Student: The target is a type II toxin-antitoxin system HicB family antitoxin from the Patescibacteria group, and the binder is a nanobody.

Target sequence: MPRQRIQFNLPVSILKEGKVFVAYSPAIDISTVGETFEEVQQRFEEAANIFFEETIEHQTFEEALLELGWQKENKRLVPPIVISNQTKLFSLSHDAPTPHA

Starting nanobody: EVQLQASGGGFVQPGGSLRLSCAASGYTDGVLVIGWFRQAPGKEREFVSAILTYGSGRTYYADSVKGRFTISRDNSKNTVYLQMNSLRAEDTATYYCAPSSVYSRRFYPSYFNYWGQGTQVTVSS

Structure prediction before any mutation:
Amino acid sequence: MPRQRIQFNLPVSILKEGKVFVAYSPAIDISTVGETFEEVQQRFEEAANIFFEETIEHQTFEEALLELGWQKENKRLVPPIVISNQTKLFSLSHDAPTPHA
Amino acid sequence: EVQLQASGGGFVQPGGSLRLSCAASGYTDGVLVIGWFRQAPGKEREFVSAILTYGSGRTYYADSVKGRFTISRDNSKNTVYLQMNSLRAEDTATYYCAPSSVYSRRFYPSYFNYWGQGTQVTVSS
Repeated sequence: MPRQRIQFNLPVSILKEGKVFVAYSPAIDISTVGETFEEVQQRFEEAANIFFEETIEHQTFEEALLELGWQKENKRLVPPIVISNQTKLFSLSHDAPTPHA
Repeated sequence: EVQLQASGGGFVQPGGSLRLSCAASGYTDGVLVIGWFRQAPGKEREFVSAILTYGSGRTYYADSVKGRFTISRDNSKNTVYLQMNSLRAEDTATYYCAPSSVYSRRFYPSYFNYWGQGTQVTVSS
């Protein structure tokens, strides 16, 4: 049978947590960690590929994505859509150190 | 580089209990998950249980062991334990623990590295 190419975009956030970088995608609920920005990106790509390869091989692809909030539209799966990314200010009423601008 | 070594295996009768230990050697930064896997002769390595190294330390179990096995972590000793109760013949396998830098709700063996020698658990009457 012919080979199929499946392409889609995943939202990925990358955070610095102390000395390490963390990548996360809400669309597949996978996090990775790396010592550099480049390493964490490479590790995330590998982890995502493993996720899709394993779910295809185990015939759980559709079930796994529906569980993660993907929707079935006209016989294809559509990922959750990122509507907004925001930084919000929170204030606490106690004597904790506060960041300065 | 981190390596995890499983220990505590042995022979036990059906219905018995064992506690496995998973001790870290080396540097453990960047480890998000510690997982237990098992492999019986002629079978593929299968997921048993996992514990997160962050937050409240959420735990996960394969359906086949849920309610019988308990994973726990001693932060002061950098050691993870697997308490196995109500053991059955089908639990006979070599048990491995391994770290991962990947958090996923699906604990594929491909996410884990640095497999140690494992520890044999034999459940037989």

How does this design sit?

Tutor: Every structure and outcome here is computed, with effects judged by comparing predicted interfaces, and nothing is measured. Numbering runs sequentially along each chain, without an antibody scheme.

CDR3 makes most of the contacts. The binder's S101 and Y103 form backbone hydrogen bonds with V33 and S31 on a target strand, while its S104 and its CDR1 residue L32 rest against that strand. Binder V102 lies between target T32 and the helix residue A47. Along the target's helices, Y111 meets A47, I50 and F51, Y108 meets F51 and E54, S110 meets I50 and E54, and R106 reaches A64 and E67. This design is our initial reference, the best so far, on which each round builds.

Student: What happens with R105S+Y111F?

Tutor: It ranks about the same, so the reference stays. Binder R105 only grazes target D29 and E67, and serine still brushes D29. Phenylalanine at 111 lacks tyrosine's hydrogen bonds to the backbone of target A47 and F51, but lies against I30, A47, I50 and F51. The ring may matter more than the hydroxyl, though the paired replacements could mask each other.

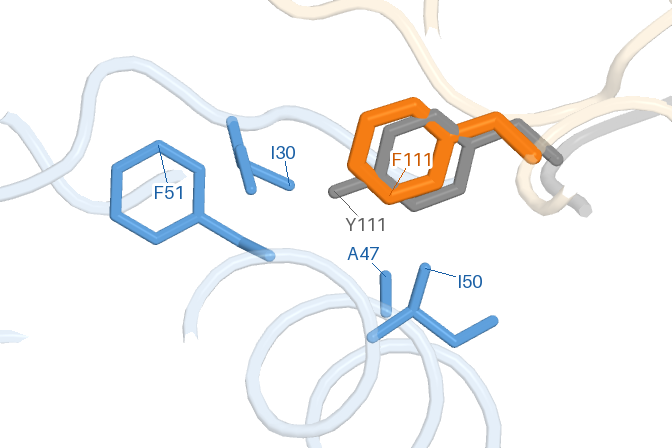
Y111F beside target I30, A47, I50 and F51, with the old side chain gray, the new one orange and the target's residues blue. Only one of the repeated predictions is pictured each time, with dashes for its possible hydrogen bonds; the text goes by what most predictions agree on, which may be fewer bonds.

Student: And Y111R?

Tutor: It ranks worse, and the model cannot place the binder with confidence. Tyrosine rests on target A47 and I50, a nonpolar patch that probably suits a flexible, charged arginine poorly.

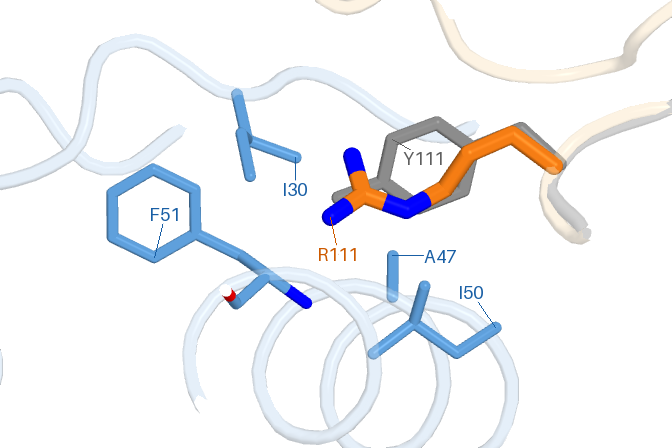
Y111R laid onto the earlier design's pose, with target I30, A47, I50 and F51.

Student: What about leucine there, Y111L?

Tutor: Predicted affinity is lower, again without a reliable pose. Leucine is nonpolar, so hydrophobicity alone seems insufficient. The patch around target A47 and I50 may need a broad, flat ring.

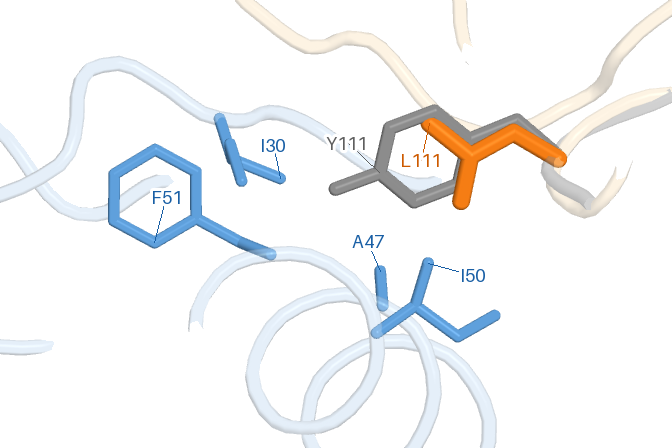
Y111L laid onto the earlier design's pose, among target I30, A47, I50 and F51.

Student: How does R105K+S110D fare?

Tutor: Predicted affinity is essentially unchanged, and neither replacement is kept. Lysine, like arginine, just skims target D29. Aspartate at 110 still touches target I50, but trades serine's hydrogen bond to E54 for a negative charge near that glutamate. That looks unfavorable, and the contacts don't explain why the pair shows no cost.

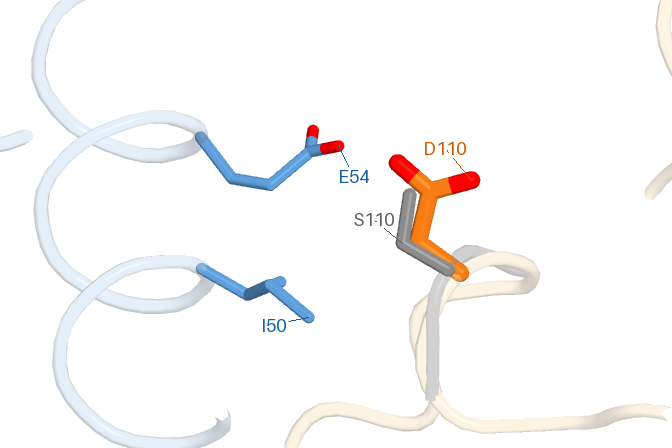
S110D next to target I50 and E54.

Student: What does V102T+Y111K do?

Tutor: The design is less likely to bind, by the model, and its placement is uncertain. Threonine puts a hydroxyl where valine meets target T32 and A47, while lysine swaps the ring on A47 and I50 for a charged chain. The earlier results at 111 make lysine a suspect, but the effects cannot be separated.

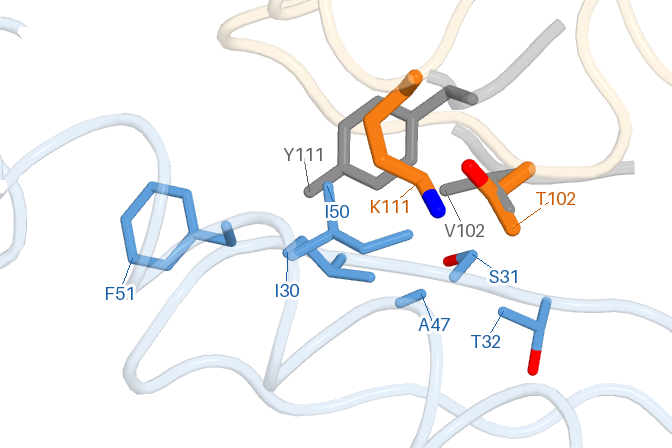
V102T and Y111K with target I30, S31, T32, A47, I50 and F51.

Student: How about R106K?

Tutor: It ranks worse, with no dependable pose. Binder R106 lies on target A64 and forms a salt bridge with E67. Lysine keeps the charge, so arginine's longer reach or its flat, hydrogen-bonding tip is probably what counts.

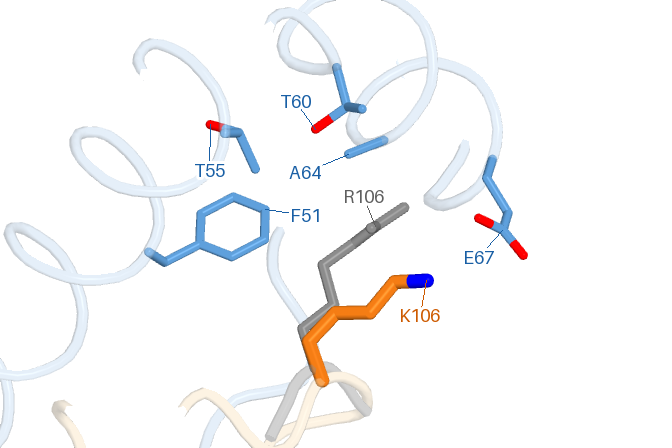
R106K near target F51, T55, T60, A64 and E67.

Student: And V102L?

Tutor: The modelled interface deteriorates, leaving no trustworthy arrangement to inspect. Valine sits where target T32 on the strand neighbors A47 on the helix. Leucine is longer and branches farther from the backbone, so it may not fit that space.

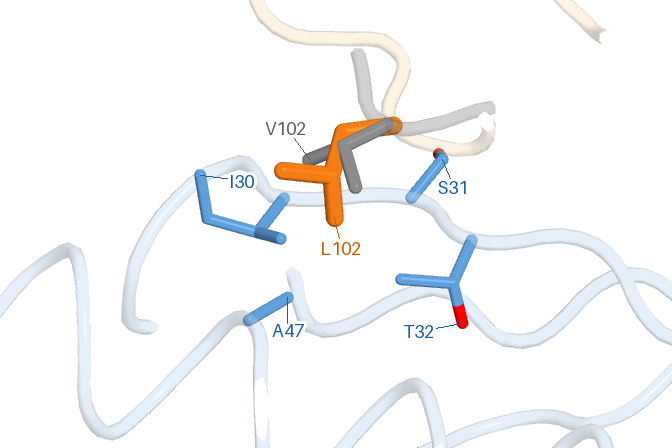
V102L beside target I30, S31, T32 and A47.

Student: What comes of Y103F+Y108L?

Tutor: Predicted affinity drops, and the pose becomes uncertain. Binder Y103 bonds to target S31 through its backbone, which phenylalanine could also do. Leucine at 108 removes a ring that lies on target F51 and E54. That seems the likelier cause, but this round doesn't isolate it.

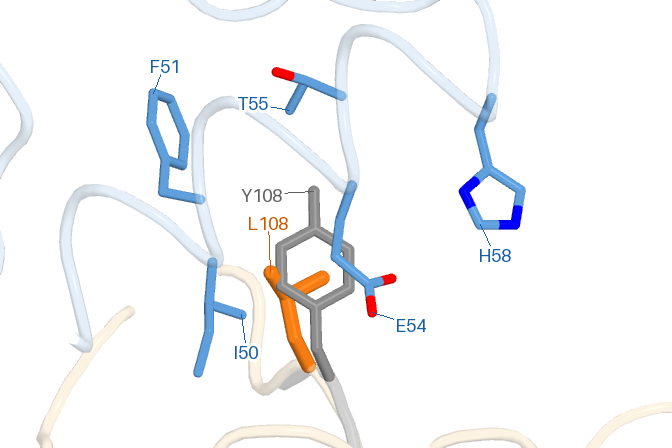
Y108L with target I50, F51, E54, T55 and H58.

Student: What about R105M alone?

Tutor: By the model it is less likely to bind, and no convincing pose emerges. Arginine's slight contact with target D29 and E67 hardly explains this. Since serine and lysine were tolerated in their pairs, these acidic surroundings may prefer a polar side chain to a greasy one.

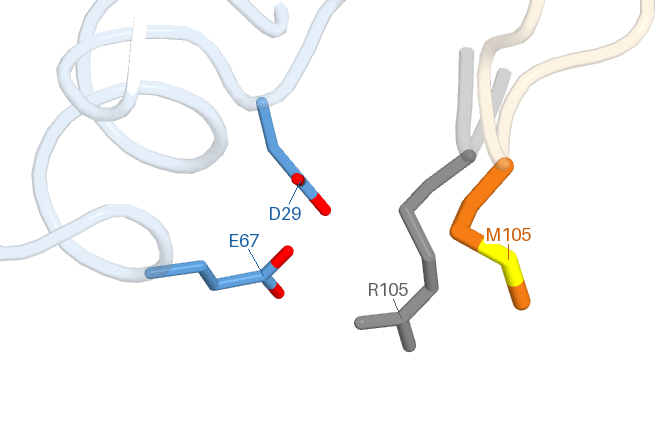
R105M near target D29 and E67.

Student: How does Y108K do?

Tutor: It ranks worse, and the model is unsure where the binder sits. Lysine could in principle pair with target E54, but it gives up tyrosine's broad contact with F51 and E54. The ring appears to be worth more than that possible charge pair.

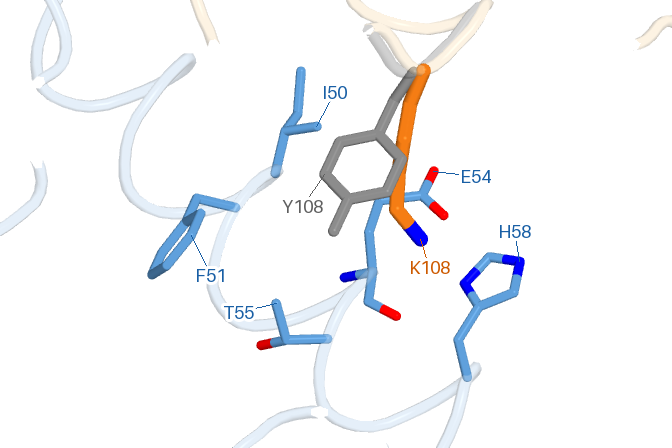
Y108K laid onto the earlier design's pose, with target I50, F51, E54, T55 and H58.

Student: And Y103V?

Tutor: The modelled interface improves, and this becomes the reference. Valine keeps the backbone hydrogen bond to target S31. Elsewhere, binder L32 loses its contact with target T32, and binder S101 its backbone bond to V33, so these changes don't explain the gain. Perhaps a compact side chain lets this stretch settle better against the target's strand.

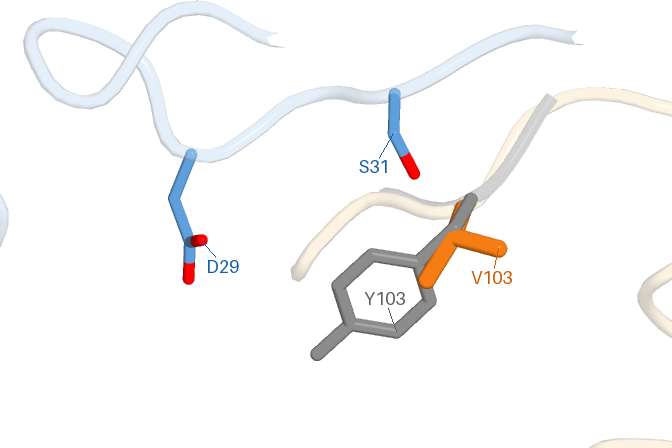
Y103V beside target D29 and S31.

Student: What does R105W do on that background?

Tutor: Predicted affinity is far lower, with no credible pose. In the current reference, binder R105 is more engaged: it lies against target D29 and L68, forms a salt bridge with D29 and hydrogen-bonds to the backbone of E67. Tryptophan cannot make that salt bridge and, like methionine, probably brings unwelcome nonpolar bulk to an acidic spot.

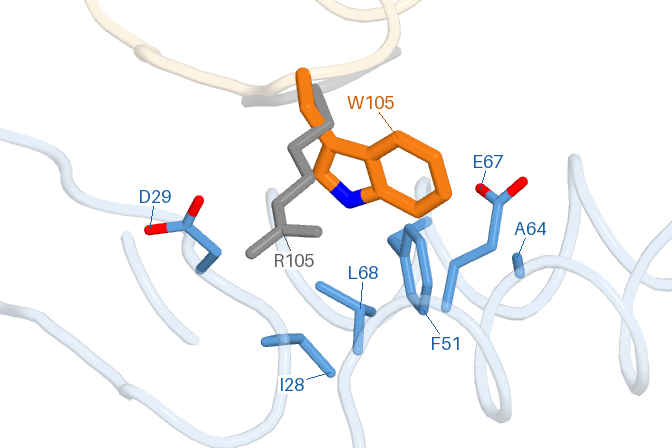
R105W among target I28, D29, F51, A64, E67 and L68.

Student: How about S101N?

Tutor: It is more likely to bind, by the model, and joins Y103V in the reference. Serine by now only brushes target S31, T32, V33 and R43. With asparagine, the position makes a hydrogen bond to T32 that involves the backbone, which plausibly secures the loop to the strand again.

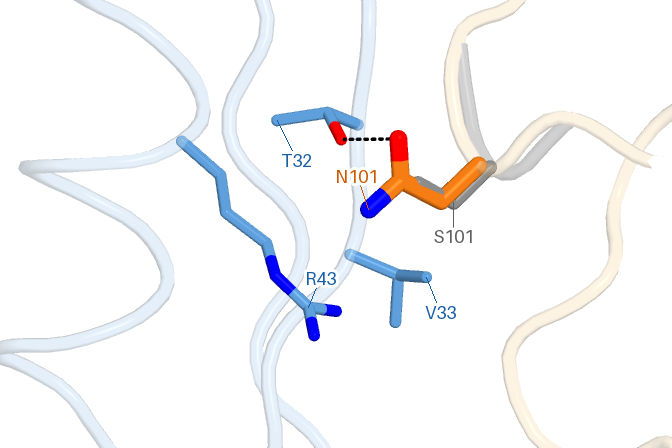
S101N with target T32, V33 and R43.

Student: And Y108M?

Tutor: It ranks far worse, and the binder has no assured placement. Methionine is nonpolar but lacks the flat face that tyrosine presents to target F51 and E54. Together with the lysine and the paired leucine, this suggests that position 108 needs a ring.

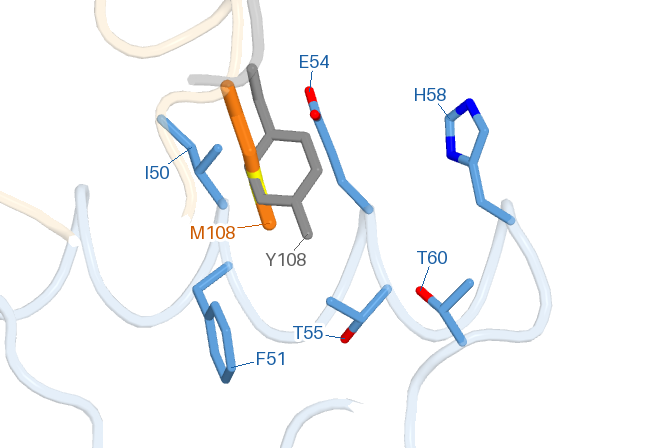
Y108M near target I50, F51, E54, T55, H58 and T60.

Student: What happens with Y111V?

Tutor: The modelled interface deteriorates sharply, and the pose is unresolved. Valine is probably too short to cover target A47 and I50, and it has no hydroxyl to reach the helix backbone. Of the replacements at 111, only the aromatic one has held level.

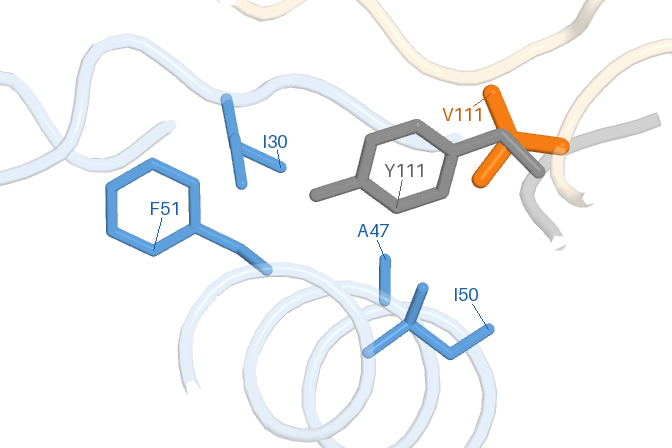
Y111V with target I30, A47, I50 and F51.

Student: What about V103I?

Tutor: Predicted affinity is lower, so valine stays. Isoleucine makes the same backbone hydrogen bond to target S31, and the contacts offer no explanation. Both residues favor strands, so valine's advantage may lie in its smaller size.

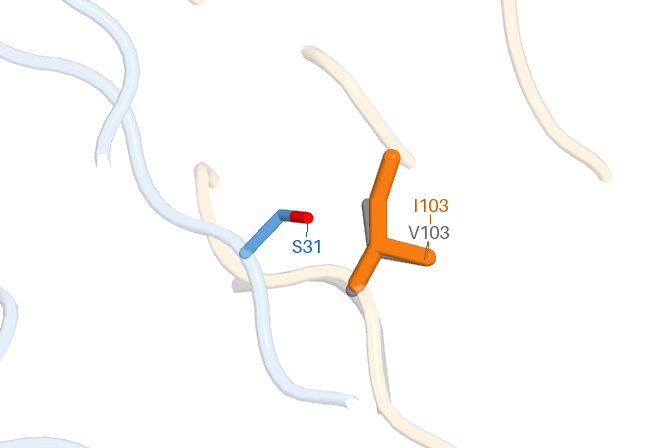
V103I beside target S31.

Student: How does G30L+S110R fare?

Tutor: It ranks far better, and both replacements enter the reference. In the binder's CDR1, G30 scarcely reaches target V33, whereas leucine lies across V33, G34 and E35 at the strand's end. At 110, serine touches target I50 and hydrogen-bonds to E54. Arginine lies along both and forms salt bridges with E53 and E54, complementing that acidic helix face. Either change could drive the gain, since neither appears alone.

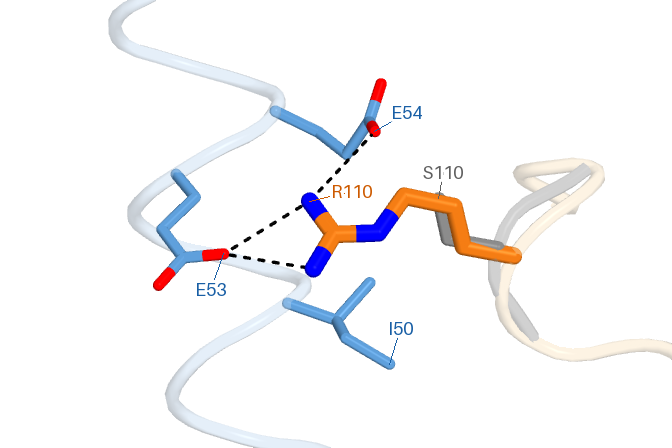
S110R with target I50, E53 and E54.

Student: And V102F?

Tutor: The design is much less likely to bind, by the model. Valine here touches target A47, while phenylalanine reaches T32, R43, E46 and A47, so wider contact need not help. As with leucine, the extra bulk probably crowds the space between strand and helix.

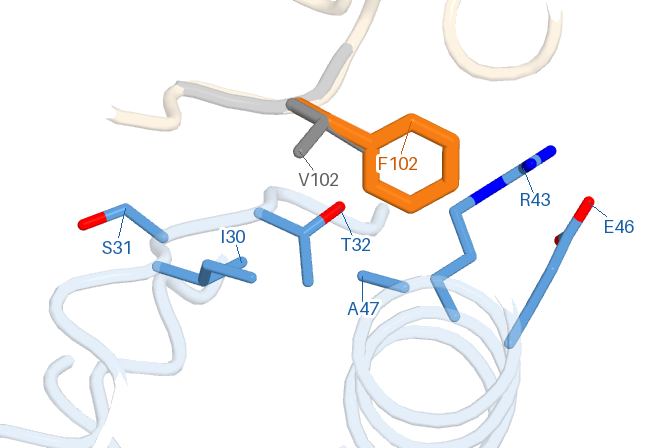
V102F among target I30, S31, T32, R43, E46 and A47.

Student: Which design comes out best overall?

Tutor: The one carrying G30L+S101N+Y103V+S110R. It ranks far better than the start, and its interface is predicted with confidence.

Its sequence is: EVQLQASGGGFVQPGGSLRLSCAASGYTDLVLVIGWFRQAPGKEREFVSAILTYGSGRTYYADSVKGRFTISRDNSKNTVYLQMNSLRAEDTATYYCAPSNVVSRRFYPRYFNYWGQGTQVTVSS

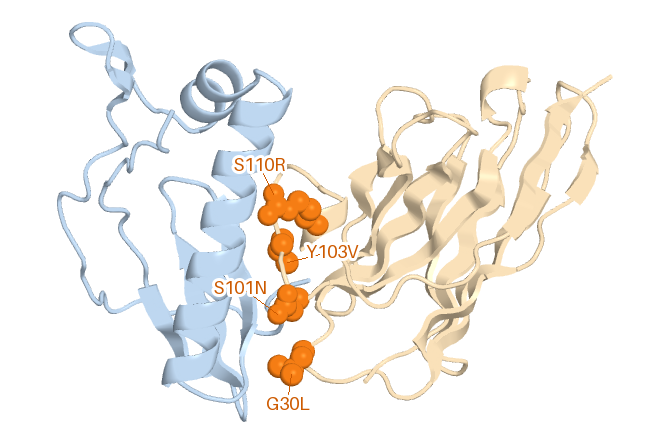
The whole final complex, with the target pale blue, the binder pale orange and the side chains that differ from the start as orange spheres.

Student: So what does this target want from a binder?

Tutor: Along the target's strand, the predictions favor asparagine at binder position 101, bonded to T32, and compact valines at 102, against A47, and at 103, paired with the backbone of S31. In CDR1, leucines at 30 and 32 cover target V33.

On the helix, they favor aromatic rings: binder Y108 on target F51 and E54, and Y111 on A47 and I50, where phenylalanine may also serve. Around these, arginines meet the target's acids, with R105 at D29, R106 at E67 and R110 at E53 and E54. The support for L30 and R110 applies only to the pair.

The predictions argue against nonaromatic side chains at 108 or 111, anything larger than valine at 102 or 103, nonpolar bulk at 105, and even the seemingly mild change to lysine at 106.